User: The target is a phosphatase from Pyramimonas obovata: MSFTTYVGDFLLEGEVQPAQVDAHLATGKYKSWLCLNSVADGETKCPKAQVEAAGIPFDSIPMGPPNWADKEGAEKILAKVAAMEKPAVIQCSTATRASAVLCAHLARKAKLDKDGALALASELGLKVGAGPPPAQAWVAMCLE
The starting nanobody is: EVQLVESGGGLVQAGGSLRLSCVASGITISDHTMAWYRQPPGNERDWVATIKGGETNYADSVKGRFTVSRDNAKNTLYLQMNSLEPEDTATYYCWDDDWLIWGQGTLVTVSS

This is the structural model for those sequences.
């Protein structure tokens, strides 16, 4: 199943096979890669070695249970996204977490509240615009 | 209301078996990434097993002893736990990684 979404200077991905990673790398477009997979997603689903072999900085900041919704962890992720060289890839398993992260990032830059952020997410085709409610609550937490 | 409800926990002797259930309501879990976690007394919650599509993954400490599965007709996730050890004593939690929700947990106590 494909979870690929393109929004501005970002590529949002879910789980990808090595050939799909190679296809993204072959474009020469992306300058950095952030993987949000937790232990539940397995380390082998983060393409660290493959991305780094292409000369692209790779970071892993797990966003998942048990404390996926805590503000300190959210601030680490958003600080990383703000600092990443663009165009950038943000990856998780189903792109739900990645879409919430990008939504919060863009909403902070645009100084939007929760309602504005979710409206923007819907306009841009980010998964978090349609739900699920816990992902939308994560965005709201980031904008308080 | 979307809920995950675990059941099947209890007291069992070392070497015994239990099957845990997680019944989902308000959502269909058939194509979701689902996981089991456990929290030993006085410790943090640890990952146990994940099922995504037909693929399963396990923590090293349970590999070969535990099996995660699901029954789509019953909208239910299972954890079959065999050859239980006292170190498996914990509250076991169901997690839906697509909906980002927990169940309430079910306590498993393994006695010597």
């Amino acid at each position: 199943m494909s979870f690929t979404t393109y929004v501005g200077d970002f590529l949002l991905e879910g789980e990808v096979q090595p050939a799909q990673v190679d296809a993204h790398l072959a474009t020469g477009k992306y300058k950095s890669w952030l993987c949000l997979n937790s232990v539940a997603d397995g380390e082998t689903k983060c393409p660290k070695a493959q991305v780094e072999a292409a000369g692209i900085p790779f970071d892993s900041i797990p966003m998942g249970p048990p404390n996926w919704a805590d503000k300190e962890g959210a601030e680490k992720i958003l600080a990383k996204v703000a600092a990443m060289e663009k165009p950038a890839v943000i990856q998780c398993s189903t792109a739900t977490r990645a879409s919430a992260v990008l939504c919060a990032h863009l909403a902070r830059k645009a100084k939007l509240d929760k309602d504005g952020a979710l409206a923007l997410a819907s306009e841009l085709g980010l998964k978090v615009g349609a739900g699920p409610p816990p992902a939308q609550a994560w965005v709201a937490m980031c904008l308080e | 209301e979307v809920q995950l409800v675990e059941s099947g926990g209890g007291l069992v002797q070392a070497g015994g078996s239990l099957r845990l259930s997680c019944v989902a309501s308000g959502i269909t879990i058939s194509d979701h990434t689902m996981a089991w976690y456990r929290q030993p007394p006085g410790n943090e919650r640890d990952w146990v097993a994940t099922i995504k599509g037909g693929e399963t993954n396990y923590a090293d400490s349970v590999k070969g002893r535990f099996t995660v599965s699901r029954d789509n007709a019953k909208n239910t996730l299972y954890l079959q736990m065999n050859s239980l050890e006292p170190e498996d004593t914990a509250t076991y939690y169901c997690w839906d990684d697509d909906w980002l929700i927990w169940g309430q947990g079910t306590l498993v106590t393994v006695s010597s």
Where does it sit?

Reply: It covers the target's helical V39 and A40, loop residues P65 and W68, and the stretch from P132 to A135, with salt bridges to target E15, K45 and R97. All structures and effects on binding here are computed, not measured.

User: Binder T50 hydrogen-bonds to target A40, E55 pairs with target K45, and N57 grazes that lysine. Briefly: T50Y, E55W and N57Q in CDR2, and binding?

Reply: They are predicted to impair it greatly. No reliable pose emerges. The two aromatics may crowd the interface, but neither is tested alone.

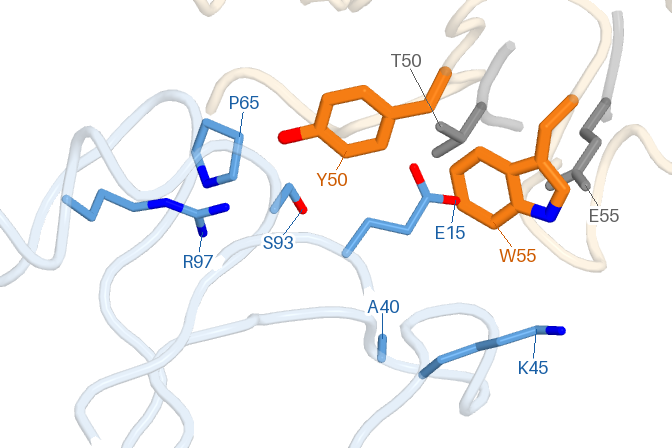
E55W and T50Y near target A40 and K45, with old side chains gray, new ones orange and target residues blue. Throughout, dashed lines are the polar contacts of just the one model drawn; the text follows the consensus of the predictions, so the two can differ.

User: Binder D31 has no steady contact, D98 skims target T94, and L100 rests on target W68 and A135. Label D31S, D98F and L100F together: beneficial, detrimental or neutral?

Reply: Strongly detrimental, by prediction. Without a dependable pose, the cause stays open.

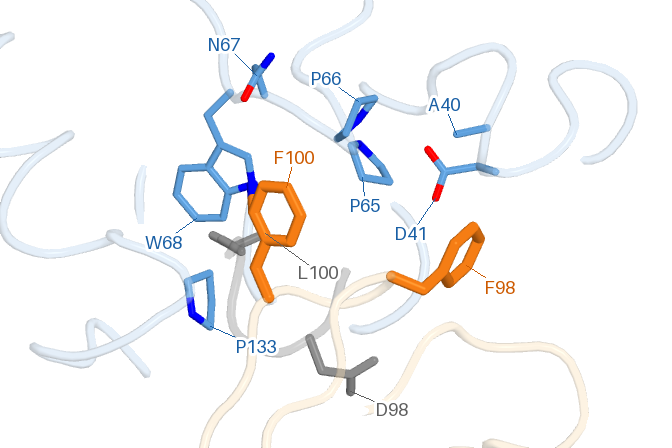
L100F and D98F with target P65, W68 and P133.

User: Say what L100I alone, at that same CDR3 contact, does to the interaction.

Reply: It loosens the modelled interaction sharply and leaves the pose uncertain. Isoleucine branches closer to the backbone, so leucine's shape may matter beyond its hydrophobicity.

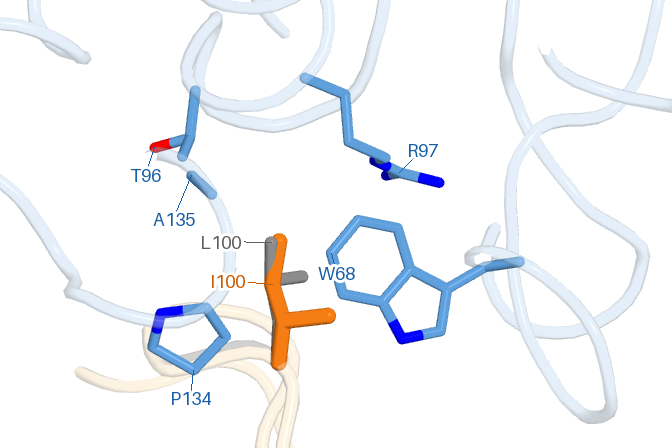
L100I overlaid on the parent pose, by target W68 and A135.

User: Binder T56 has no lasting contact, while W99 lies against target P132 and P133. Does T56L with W99F help or hurt?

Reply: It hurts predicted binding. The mutant cannot be placed reliably, though a smaller ring might cover the prolines less well.

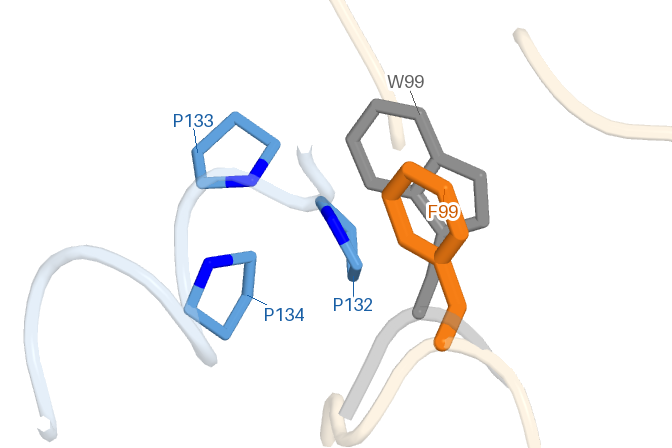
W99F beside target P132, P133 and P134.

User: Binder K52 pairs with target E15 and hydrogen-bonds to the target's S93 backbone. Would K52R make a stronger or weaker binder?

Reply: Neither; predicted binding is comparable, and the parent sequence stays. Arginine keeps the salt bridge and bonds to the target's D41 backbone instead, apparently an even trade.

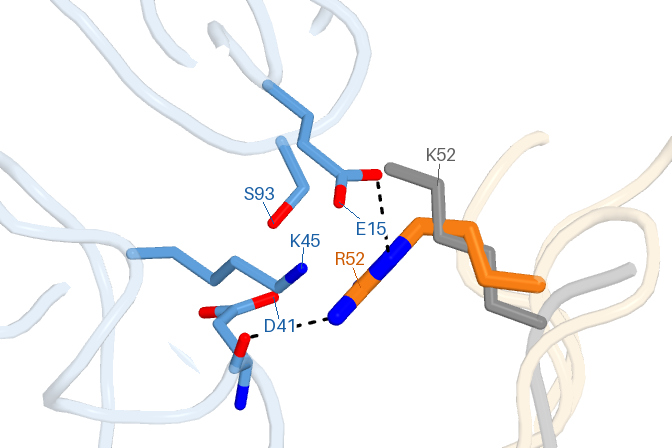
K52R among target E15, D41 and S93.

User: Binder H32 has no stable partner, and W99 covers the target's prolines. Briefly: H32D with W99I, and binding?

Reply: The pair severely impairs computed binding, with no trustworthy pose. Losing the aromatic face is a plausible cause, but the added charge could contribute.

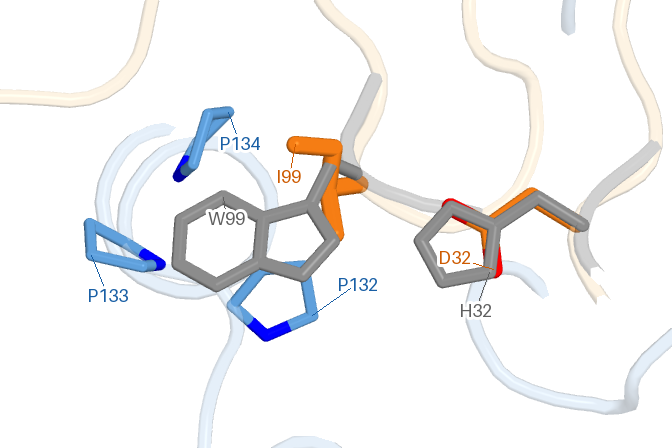
W99I and H32D overlaid on the parent pose, with target P132 and P133.

User: Binder N57 grazes target K45, while D97 pairs with target R97 but lies near target D41. Which label fits N57H with D97S?

Reply: Highly beneficial in the predictions, and this becomes the parent sequence. H57 meets target G42 and E43, and S97 hydrogen-bonds to the target's A40 backbone. Binder T50 gains a bond to target V39, while W47 leaves A40. Relieving repulsion from D41 may outweigh the lost salt bridge, although H57 could share the credit.

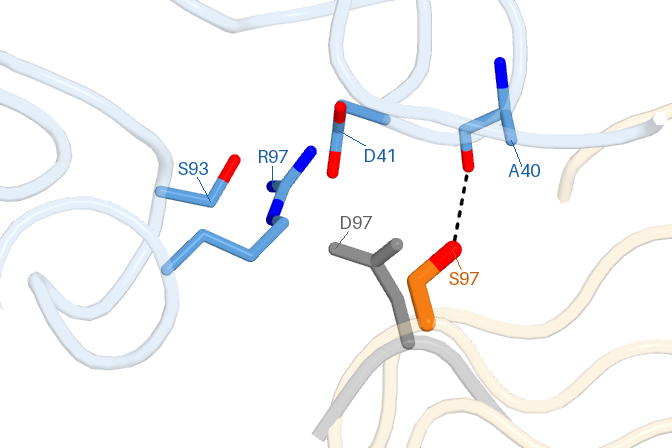
D97S near target A40, D41 and R97.

User: Binder S97 now bonds to target A40. What does S97N do to the interaction?

Reply: It tightens the modelled interaction and is carried forward. N97 sits against A40 and hydrogen-bonds to target D41, suggesting that a longer, neutral donor suits this acidic neighbor.

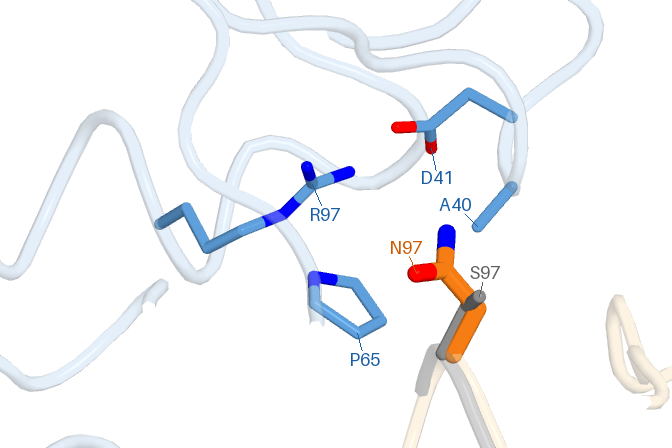
S97N beside target A40 and D41.

User: Given those contacts of binder N97 with target A40 and D41, does N97D help or hurt?

Reply: It hurts predicted binding badly, and no convincing pose remains. Aspartate is nearly the same shape, so the likely problem is a negative charge replacing a hydrogen-bond donor beside D41.

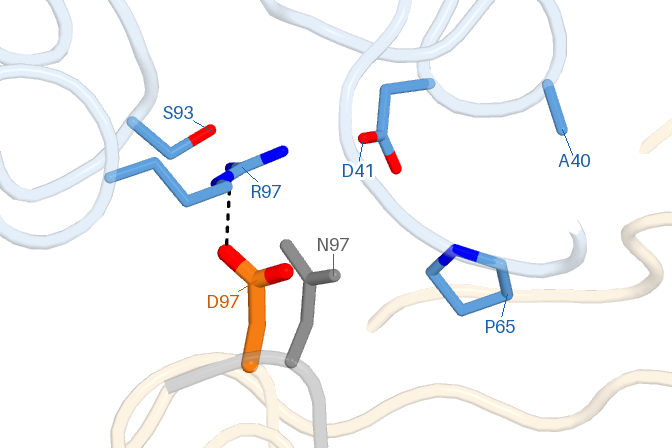
N97D with target A40, D41 and R97.

User: Binder T33 brushes target A40 and D41, and W95 presses on target P65 and W68. Stronger or weaker with T33L and W95F?

Reply: Much weaker, as modelled. The pose shifts: L33 reaches D41 and P65, F95 keeps only W68, and binder T50 loses its bond to target V39. The smaller ring may seat poorly, though either mutation could drive the shift.

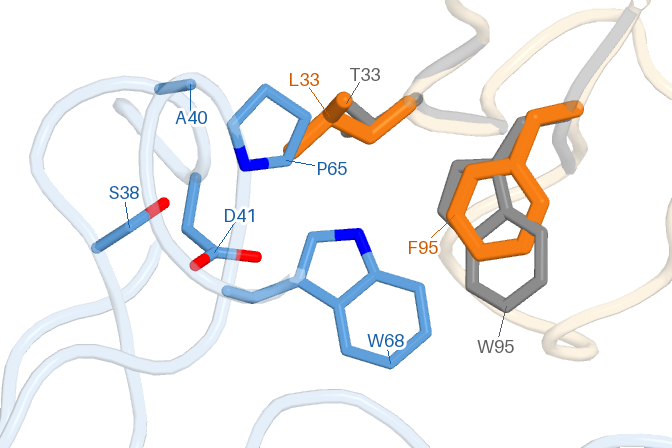
T33L and W95F near target D41, P65 and W68, with the parent overlaid on the mutant's pose.

User: Binder T50 bonds to the target backbone at V39 and A40, and H57 touches target G42. Briefly: T50M with H57A, and binding?

Reply: They are expected to impair it heavily. M50 only skims target D41 and G42, and A57 holds no contact. Methionine lacks threonine's hydroxyl, which probably explains part of the loss.

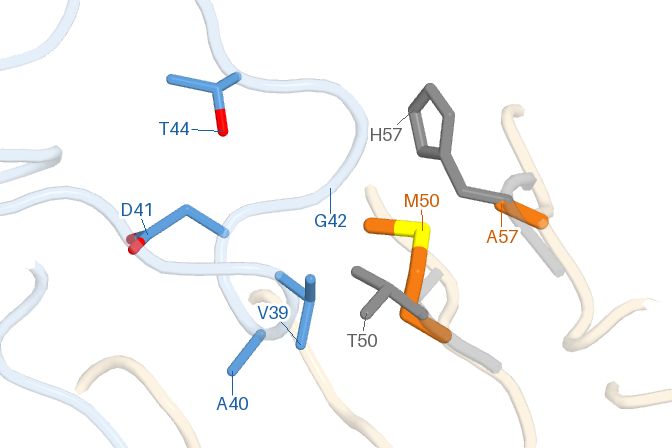
T50M and H57A by target V39, A40 and G42.

User: Binder W99 still covers target P132 and P133. Is W99L beneficial, detrimental or neutral?

Reply: Detrimental, by prediction. L99 merely brushes target P132 and P134. Prolines stack well on aromatic faces, so tryptophan's breadth probably matters, consistent with the earlier phenylalanine and isoleucine mutants.

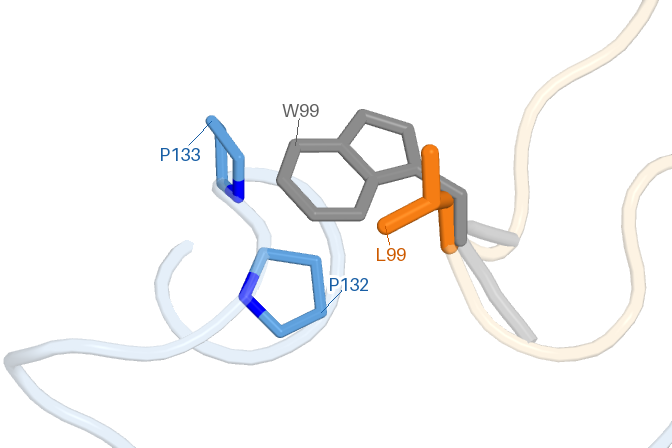
W99L next to target P132 and P133.

User: Binder E55 pairs with target K45, and H57 rests on target G42. Say what E55Y with H57K does to the interaction.

Reply: It loosens the computed interaction. Y55 touches G42, but the salt bridge is gone and K57 finds no steady partner. A more positive CDR2 may be unwelcome near K45.

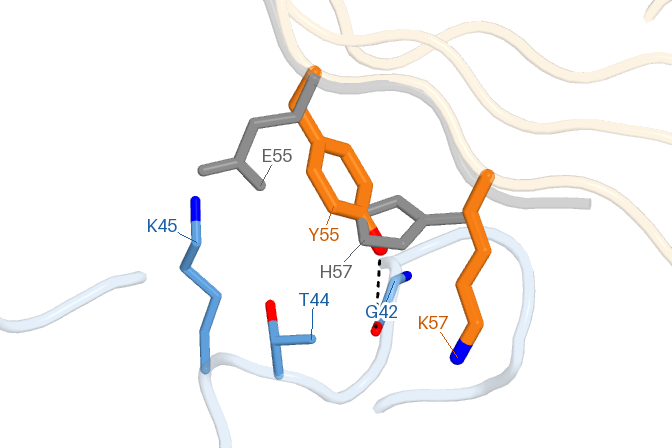
E55Y and H57K near target G42 and K45.

User: Binder T33 grazes target A40 and D41, K52 pairs with target E15, and H57 meets target G42. Do T33I, K52R and H57N help or hurt?

Reply: They help predicted binding, giving a new parent sequence. I33 leans on D41. R52 lies along E15, keeps the salt bridge, and hydrogen-bonds to target S93 and the D41 backbone. N57 contacts target G42 and E43, bonding to the latter's backbone. This richer network may explain the gain, but no single mutation can be credited; K52R alone was neutral earlier.

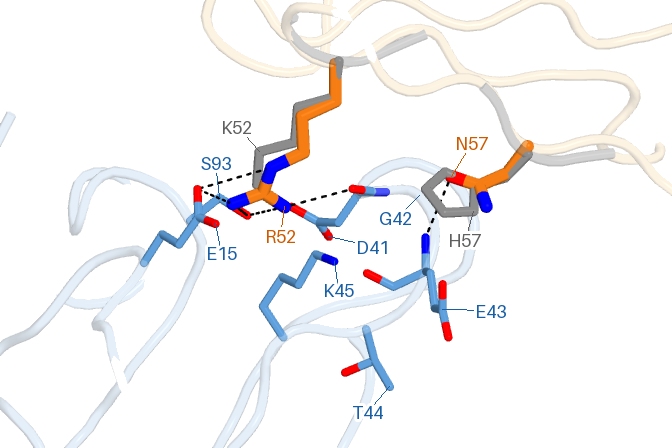
K52R and H57N among target E15, D41, E43 and S93.

User: Binder D98 lightly touches target T94 and P132, and I101 skims target P134. Would D98N with I101A be stronger or weaker?

Reply: Far weaker, in the predictions. N98 grazes target T94 and P133, and A101 loses touch. Such marginal contacts do not explain so large a drop.

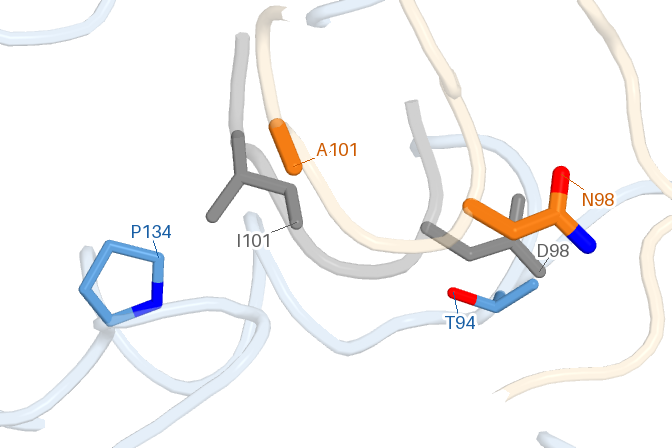
D98N and I101A with target T94 and P134.

User: Binder W95 sits against target P65 and W68. Briefly: W95M and binding?

Reply: It greatly impairs predicted binding. M95 makes no steady contact, the pose shifts, and binder I33 and T50 lose contacts too. Tryptophan's broad, rigid ring seems to position the surrounding interface.

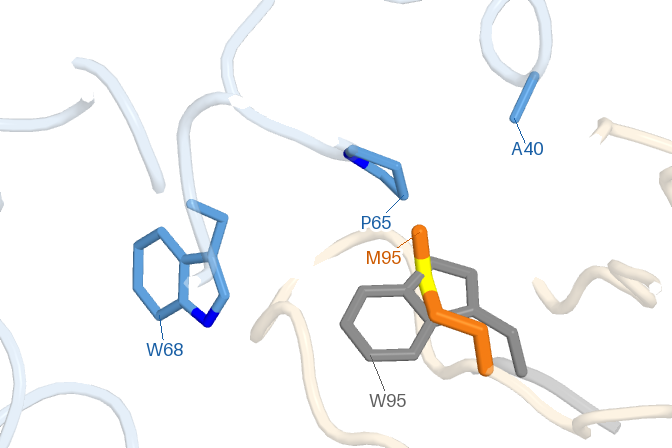
W95M near target A40, P65 and W68.

User: Which design comes out best overall?

Reply: The one carrying T33I, K52R and D97N, with position 57 back to asparagine. Its modelled interface is confident, and it is predicted to bind far better than the start.
Its sequence is: EVQLVESGGGLVQAGGSLRLSCVASGITISDHIMAWYRQPPGNERDWVATIRGGETNYADSVKGRFTVSRDNAKNTLYLQMNSLEPEDTATYYCWDNDWLIWGQGTLVTVSS

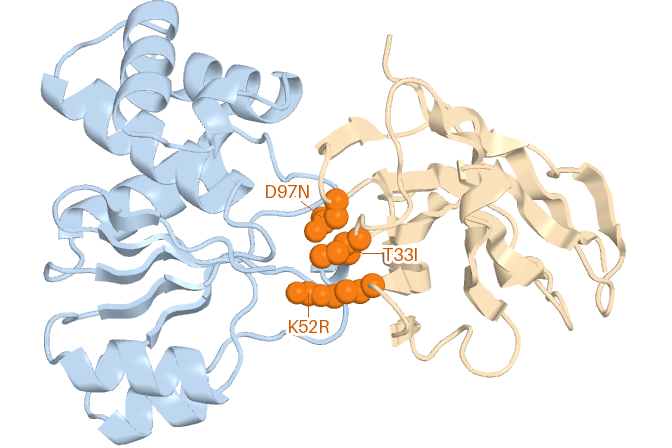
The final complex, with the target pale blue, the binder pale orange and side chains that differ from the start as orange spheres.

User: What does this target want from a binder?

Reply: The predictions favor well-fitted hydrophobic side chains in CDR3: W95 on target P65 and W68, W99 on target P132 and P133, and L100 on target W68 and A135. Binder framework residues Y37, W47 and W102 add packing, though they go untested.

Around the target's V39 to K45 stretch, they favor matched polar groups on the binder: a small hydroxyl at 50, a neutral amide at 97 and probably an acid at 55. Binder I33 and N57 are favored in combination with R52, whose positive charge meets target E15.

They disfavor a negative charge at binder 97, smaller side chains at 95 or 99, and a reshaped L100. Bulk at 50 also looks risky, though it appears only alongside other mutations.